# Reading the interface between a minibinder and cysteinyl-tRNA synthetase

The surface this binder covered on bacterial cysteinyl-tRNA synthetase was built mostly from loops and short stretches of helix. A long loop displayed an arginine, a tryptophan and several other nonpolar side chains. Beside it lay a patch of leucines and prolines, bordered by an asparagine and an aspartate.

Target sequence: MIKITEGDLTFSFPTGCQVSKYDEWSFYRKQFQPIAGGSKAIDILCVEGDTSWLIEIKDYRQYPRTKAINIDDELAIKVRDTLAGLAAAAKAANEADQRELAQKALASSQWRVVLHLEQPATKQRLWPKVPDPANLLLQPITKKLKAINARPVVCHLSNIPHYIPWTVRYE

Starting minibinder, 69 residues: MSMLDKLVAEFEKKYPDYAPAFRKQLELFYEDKGDILGGHVDEHAYNWKKNFEKEFSKMTEEEKKAKFQ

Predicted complex (target, then binder):
């Protein structure tokens, strides 16, 4: 069981997963991030069997989103840049654990992208209920990631699909 | 003409007495969901307005008045 904390959320991964905070890799921060005016990254890489999970976490419960770029565009950029970063790390990362995990991620047959999206409670009661914004974002995200066949998931604490191998707790 | 104004005008054609109440609800939708949905917010406001009309049409006039007036 490996636990990773992002803000107030703790992600717990079973022992069959190989997991790392990709955006904290020395390779990413020191070598790859500065390339071409800035390279972006998703938060967590999880290699589970023949699937490599790219996990982005956005928690707006305390602070609203202030960025002008659409979430689906931002996510697509982060995924694209992470794939490029993993390809580079597989050959050039100085840390063996980073290099080896990048190699395993690239060797898997599937990419899966997860946006873990937490949102503030609605300040005013809307009638009728608004569909879950996570469900509303799935189509544009899927369209933006079609070229890599990423089969994305948008979820939150109360709606994590059963096929996701990790659990998440608010702490 | 904003999407908000367009949707209110379309709602008003069907339910003129309730257009001010609908506008208030639509303004709350944009305030609450605009940051997350970004450039997608207009499409989803349109879809939500259709759902609003569907649910609104199921209400009796007494229910409508109690909720929106």
């Amino acid at each position: 069981m490996i636990k990773i904390t992002e803000g107030d959320l703790t992600f717990s991964f079973p022992t069959g997963c190989q997991v790392s905070k990709y955006d904290e890799w020395s390779f990413y921060r020191k070598q790859f991030q500065p390339i071409a005016g800035g390279s972006k990254a998703i938060d967590i890489l999880c290699v589970e069997g023949d699937t490599s999970w790219l996990i982005e976490i956005k928690d707006y419960r305390q602070y609203p989103r202030t960025k002008a770029i659409n979430i689906d565009d931002e996510l697509a950029i982060k995924v694209r840049d992470t794939l490029a970063g993993l390809a580079a790390a597989a050959k050039a990362a100085n840390e063996a654990d980073q290099r080896e995990l990048a190699q395993k991620a690239l060797a898997s047959s599937q990419w899966r992208v997860v946006l873990h999206l937490e949102q503030p409670a609605t300040k005013q009661r809307l009638w009728p209920k608004v569909p879950d914004p996570a469900n509303l974002l799935l189509q544009p995200i899927t369209k933006k990631l079609k070229a890599i066949n990423a089969r994305p998931v948008v979820c939150h604490l109360s709606n994590i699909p059963h096929y996701i191998p990790w659990t998440v707790r608010y702490e | 003409m904003s999407m908000l104004d367009k949707l209110v005008a379309e709602f008003e054609k069907k339910y003129p007495d309730y257009a001010p109440a609908f506008r208030k609800q639509l303004e709350l939708f944009y305030e609450d969901k605009g940051d997350i949905l970004g450039g997608h917010v207009d499409e989803h406001a349109y879809n939500w307005k259709k759902n609003f009309e569907k649910e609104f049409s199921k209400m009796t006039e007494e229910e409508k008045k109690a909720k929106f007036q």

All structures and binding effects here were computed, and none was measured. A script chose the swaps, and each variant was compared with its parent, the best design up to that point.

## The leucine patch and the tryptophan loop

The first variant carried L37->H, at a binder loop residue that had rested against the target's L136 and L137. The swap sharply decreased predicted affinity, and the parent was kept. The variant could not be placed on the target with confidence, so there were no new contacts to read. A polar histidine probably suited this greasy patch poorly.

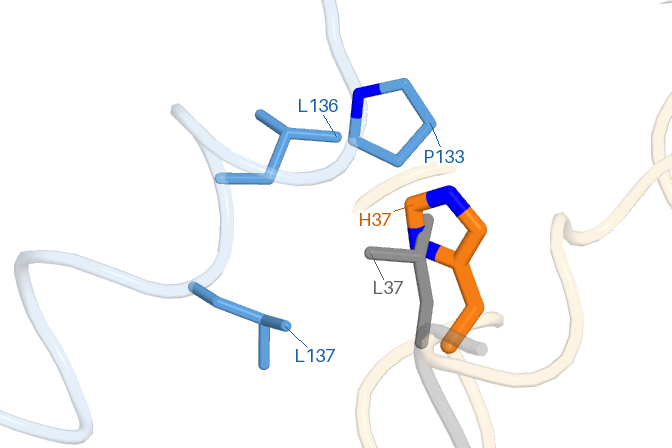
L37->H near the target's P133, L136 and L137, with the old side chain gray, the new one orange and target residues blue. The close-ups each come from a single predicted structure, whose polar contacts are dashed; the text goes by what most predictions agree on, which may be fewer bonds.

Next came D35->G with W48->Y. In binder helix 2, D35 had grazed the target's P64 and R65. In helix 3, W48 had covered the target's L126, W127, P128 and V130 and hydrogen-bonded to the P128 backbone. The predicted outcome was a gain in binding, and both swaps were carried forward. G35 stayed peripheral, while Y48 gave up L126 and bonded to the W127 backbone instead. The binder's I36 and L37 also reached the target's P133, although some other contacts lapsed. The smaller ring may have let the binder settle differently, but neither swap was tested alone.

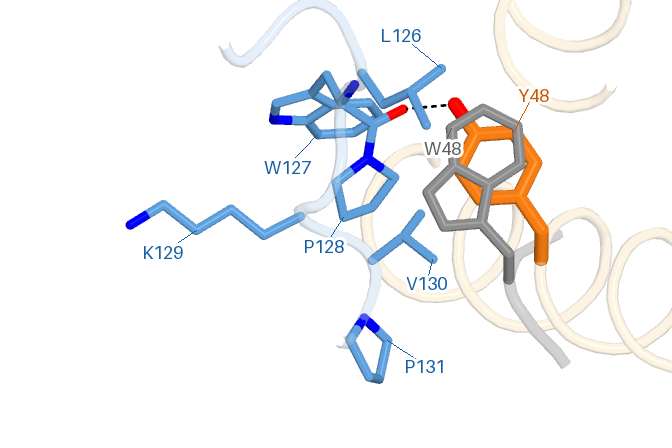
W48->Y beside the target loop from L126 to P131.

## The arginine and the edges of the site

L28->F changed a helix 2 residue that had leaned on the target's R125. Modelled engagement improved, and this variant became the parent. F28 touched the same arginine, so the benefit plausibly came from the kind of contact: an aromatic face can stack against arginine's flat, positively charged tip.

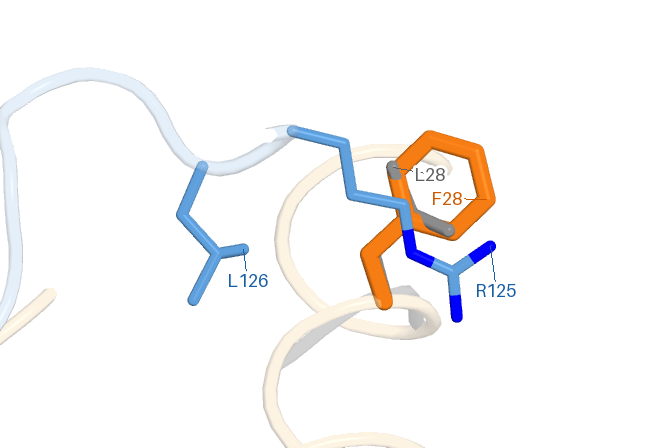
L28->F beside the target's R125 and L126.

F29->Y and H40->N arrived together. F29 had touched the target's L126 and V130, while H40 had hydrogen-bonded to the target's D72 and lain against P140. The predicted hold was far looser than the parent's, and both swaps were dropped. Y29 kept the same partners, but N40 left D72 and P140 and bonded to the target's N70. Losing the histidine's contacts was a likely cause, though the new hydroxyl at position 29 could also have hurt.

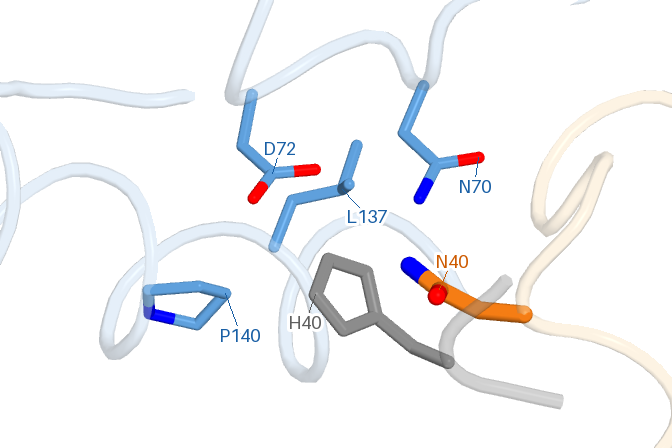
H40->N among the target's N70, D72, L137 and P140.

M59->L altered a binder loop residue that had sat against the target's W127. Predicted affinity was essentially unchanged, so the parent stayed. L59 also met W127, suggesting that either nonpolar side chain could serve.

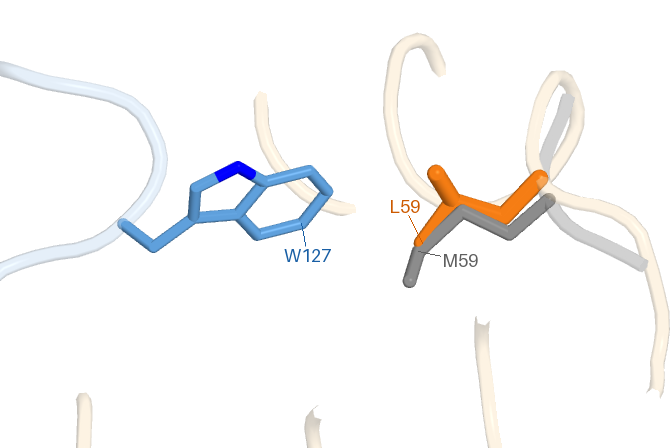
M59->L next to the target's W127.

Another variant paired F28->Q with D32->E. Both old residues had engaged the target's R125, F28 through packing and D32 through a salt bridge. The computed result was a loss of binding, and the pair was discarded. Q28 turned to the target's Q124 and L126, bonding to the Q124 backbone, while E32 only skimmed the loop. The binder's E31 lost its salt bridge to R125 too, so releasing that arginine probably outweighed the new contacts.

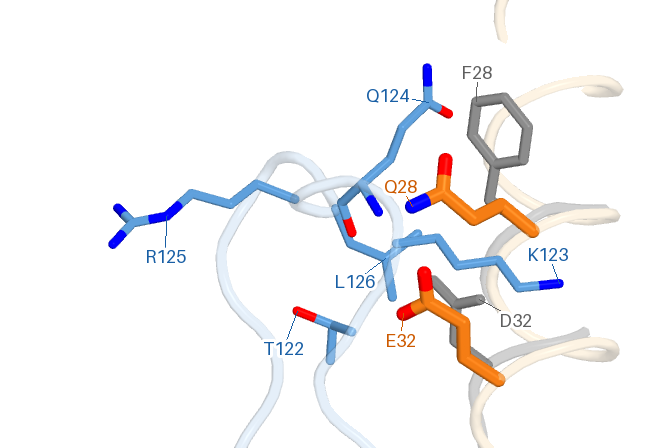
F28->Q and D32->E along the target loop from T122 to L126.

## The nonpolar center and its rim

K33->L and G35->P both fell in binder helix 2. K33 had lain across the target's V130 and P133, and G35 had just brushed the target's R65. Predicted engagement improved, and both swaps entered the parent. The new residues kept the same partners, so contacts did not explain the gain. Leucine may have suited the nonpolar surroundings better than lysine, or proline may have stiffened the end of the helix.

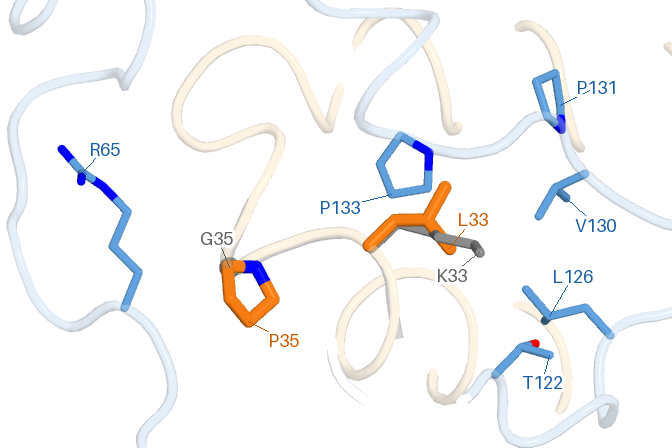
K33->L and G35->P with the target's R65, V130, P133 and nearby residues.

I36->M was combined with F52->Y. I36 had nestled among the target's Y60, I71, L117, Q119, P133 and L137, and F52 had pressed on the target's W127 and P128. The modelled hold was looser, and neither swap was kept. Y52 retained its partners, whereas M36 picked up the target's A134 but lost Y60 and I71. Branched isoleucine may have filled this pocket better, though the tyrosine's share was unknown.

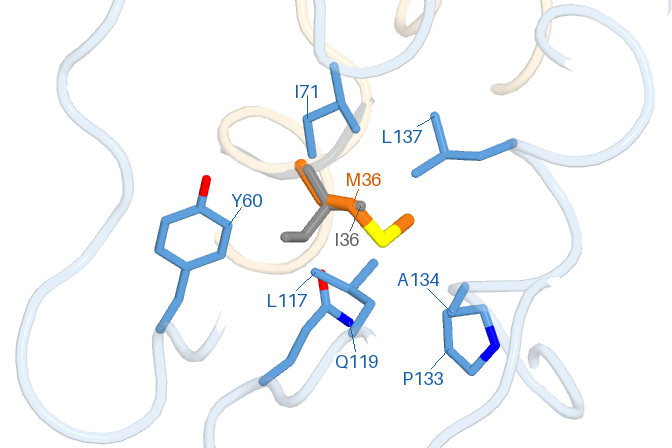
I36->M among the target's Y60, I71, L117, Q119, P133, A134 and L137.

D32->T and P35->H replaced the aspartate paired with the target's R125 and the proline at the fringe of the target's R65. Together they greatly decreased predicted affinity, and the parent stood. H35 reached the target's Y60, P64 and R65 and bonded to the R65 backbone. However, binder positions 31 and 32 lost their salt bridges, and I36 and L37 slipped off the target's P133. New contacts at the rim apparently could not repay those losses.

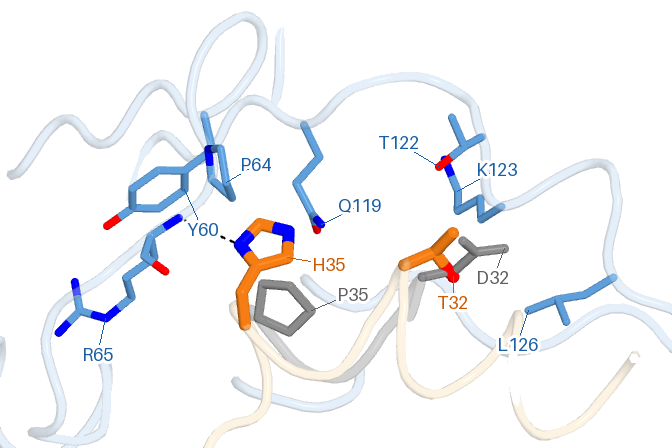
D32->T and P35->H near the target's Y60, P64, R65, T122 and L126.

L33->E came with F52->L. L33 had covered the target's V130 and P133, and F52 the target's W127 and P128. The predicted outcome was a large loss of binding, and both were set aside. L52 still met its partners, but E33 kept only V130, and the binder's I36 and L37 also shed contacts. A carboxylate on a nonpolar surface was probably costly, and removing the ring at position 52 may have added to the cost.

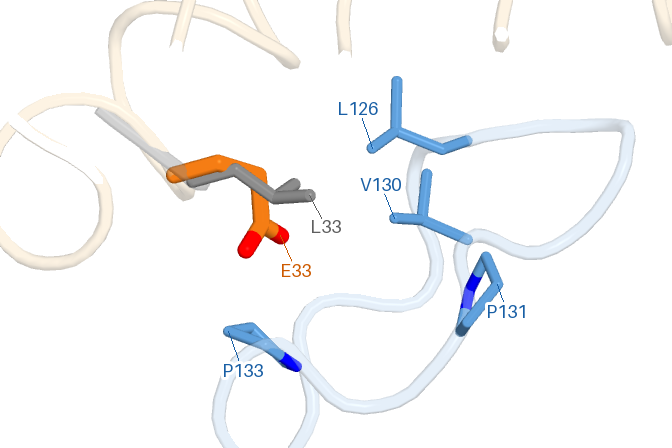
L33->E facing the target's L126, V130, P131 and P133.

## Along the target's loops

F28->M and N51->G changed the ring beside the target's R125 and a helix 3 residue in only faint contact with the target's P128 and K129. Computed engagement was reduced, leaving the parent in place. M28 still touched R125 and G51 still grazed P128, but the binder's Q25 lost its hydrogen bond to the R125 backbone. Either the missing ring or glycine's tendency to destabilize helices could have been responsible.

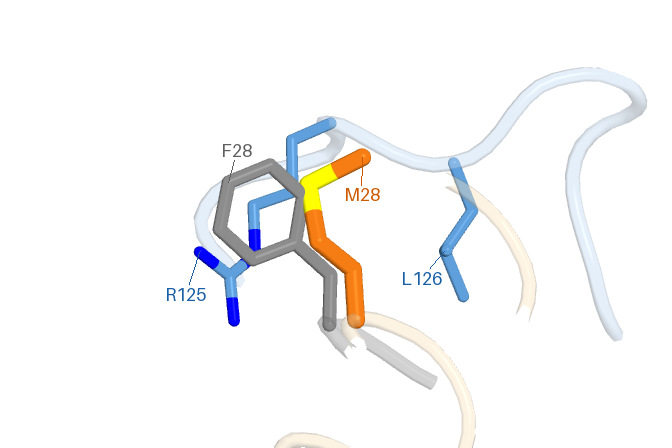
F28->M beside the target's R125 and L126.

F28->L restored the starting residue at the target's R125, while E55->K reversed a charge that had rested on the target's W127 and P128. The predicted hold was looser than the parent's, and the variant was dropped. Both positions kept their partners. Since phenylalanine had already outperformed leucine at position 28, the reversion may have been enough, and the lysine's effect remained unclear.

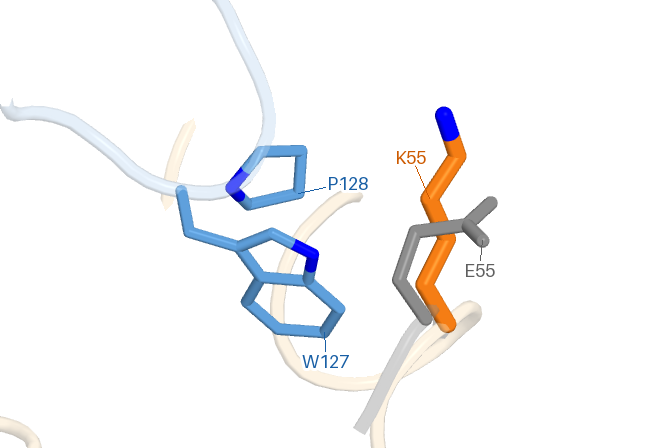
E55->K beside the target's W127 and P128.

G38->P altered a binder loop residue that had hardly reached the target's N70. Predicted affinity fell steeply, so glycine stayed. P38 made fuller contact with N70, but the binder's I36 lost the target's L117, and L37 shifted from the target's P133 to L137. Proline cannot adopt many backbone shapes open to glycine, and it probably distorted the turn that positioned those neighbors.

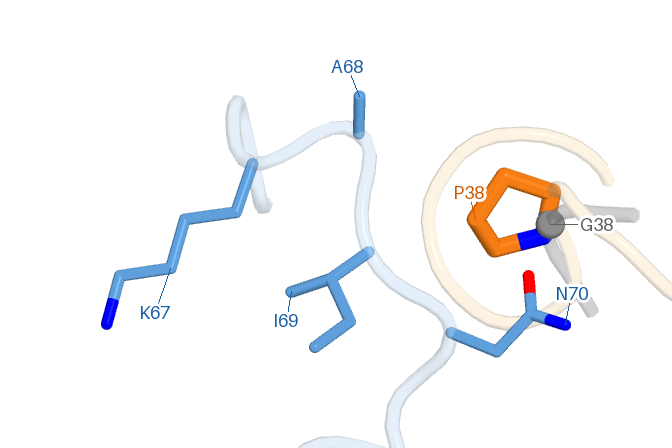
G38->P near the target's K67, A68, I69 and N70.

F28->V and F56->Y replaced rings that had lain against the target's R125 and W127, respectively. The computed outcome was a heavy loss of binding, and neither swap was retained. V28 touched R125 and the adjacent L126, while Y56 nearly lost W127. Valine lacks an aromatic face and sits poorly in helices, and the weakened tryptophan contact may have compounded that.

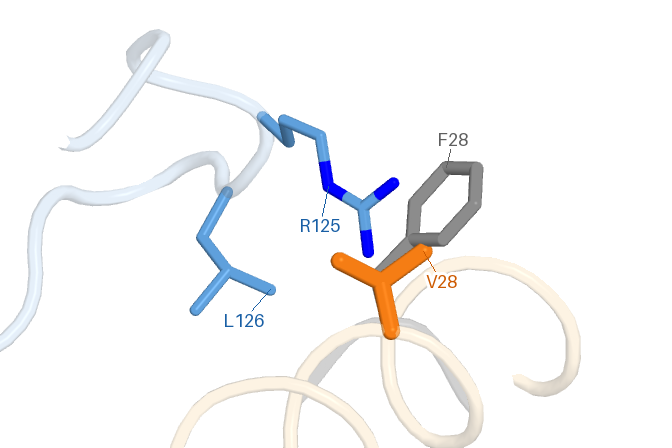
F28->V beside the target's R125 and L126.

F28->S, made alone, put a small polar side chain where the ring had met the target's R125. Predicted engagement was reduced, and the parent was kept. S28 still contacted the arginine, which supported the idea that a broad aromatic face mattered more than mere proximity.

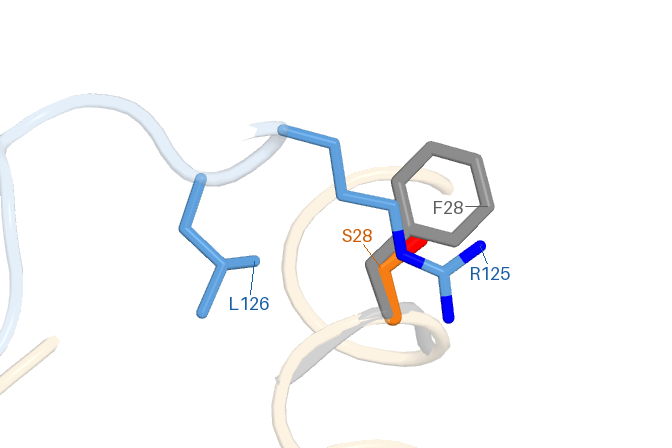
F28->S beside the target's R125 and L126.

L37->F was paired with Y48->L. L37 had sat on the target's P133 and L136, while Y48 had touched the target's W127, P128 and V130 and bonded to the W127 backbone. The modelled hold was far looser, and both swaps were rejected. F37 added the target's L137, but L48 lost the hydrogen bond and merely skimmed V130. The binder's L33 and I36 also left P133. Losing the tyrosine was a likely cause, although crowding by F37 could not be excluded.

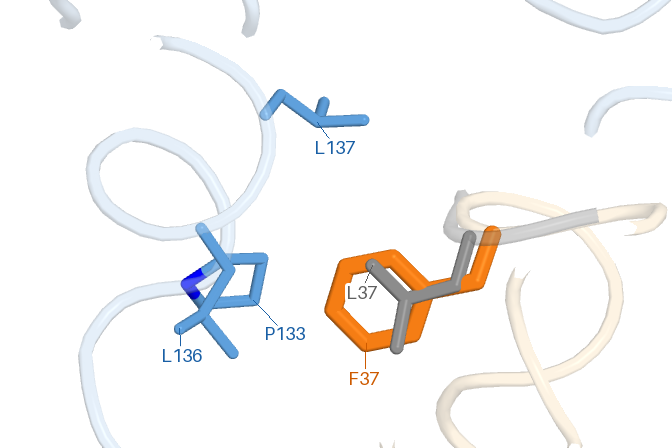
L37->F against the target's P133, L136 and L137.

## The whole interface

The best design combined L28->F, K33->L, D35->P (by way of glycine) and W48->Y. It was predicted to bind far better than the start, and its interface was modelled with confidence.

Final sequence: MSMLDKLVAEFEKKYPDYAPAFRKQLEFFYEDLGPILGGHVDEHAYNYKKNFEKEFSKMTEEEKKAKFQ

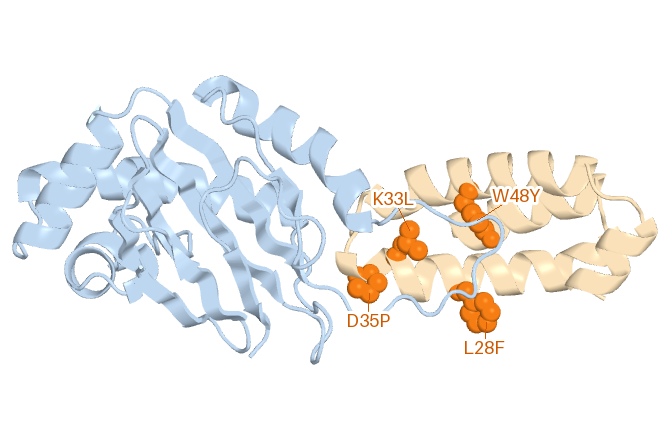
The final complex, with the target pale blue, the binder pale orange and side chains that differ from the start as orange spheres.

At the target's R125, the predictions favored an aromatic ring at binder position 28, with salt bridges from E31 and D32. Around the target's W127, they favored the binder's Y48, which offered both a ring and a hydrogen bond to the backbone. The binder's F52 and F56 lined the same tryptophan, and position 59 accepted methionine or leucine.

In the center, the favored binder presented nonpolar L33, I36 and L37 around the target's P133, with proline at 35, glycine at 38 and H40 reaching the target's D72. Several of these preferences came from paired swaps and so remained tentative. The predictions argued against polar or charged residues at 33 and 37, proline at 38, nonaromatic residues at 28 and 48, and new rim contacts won at the expense of central ones.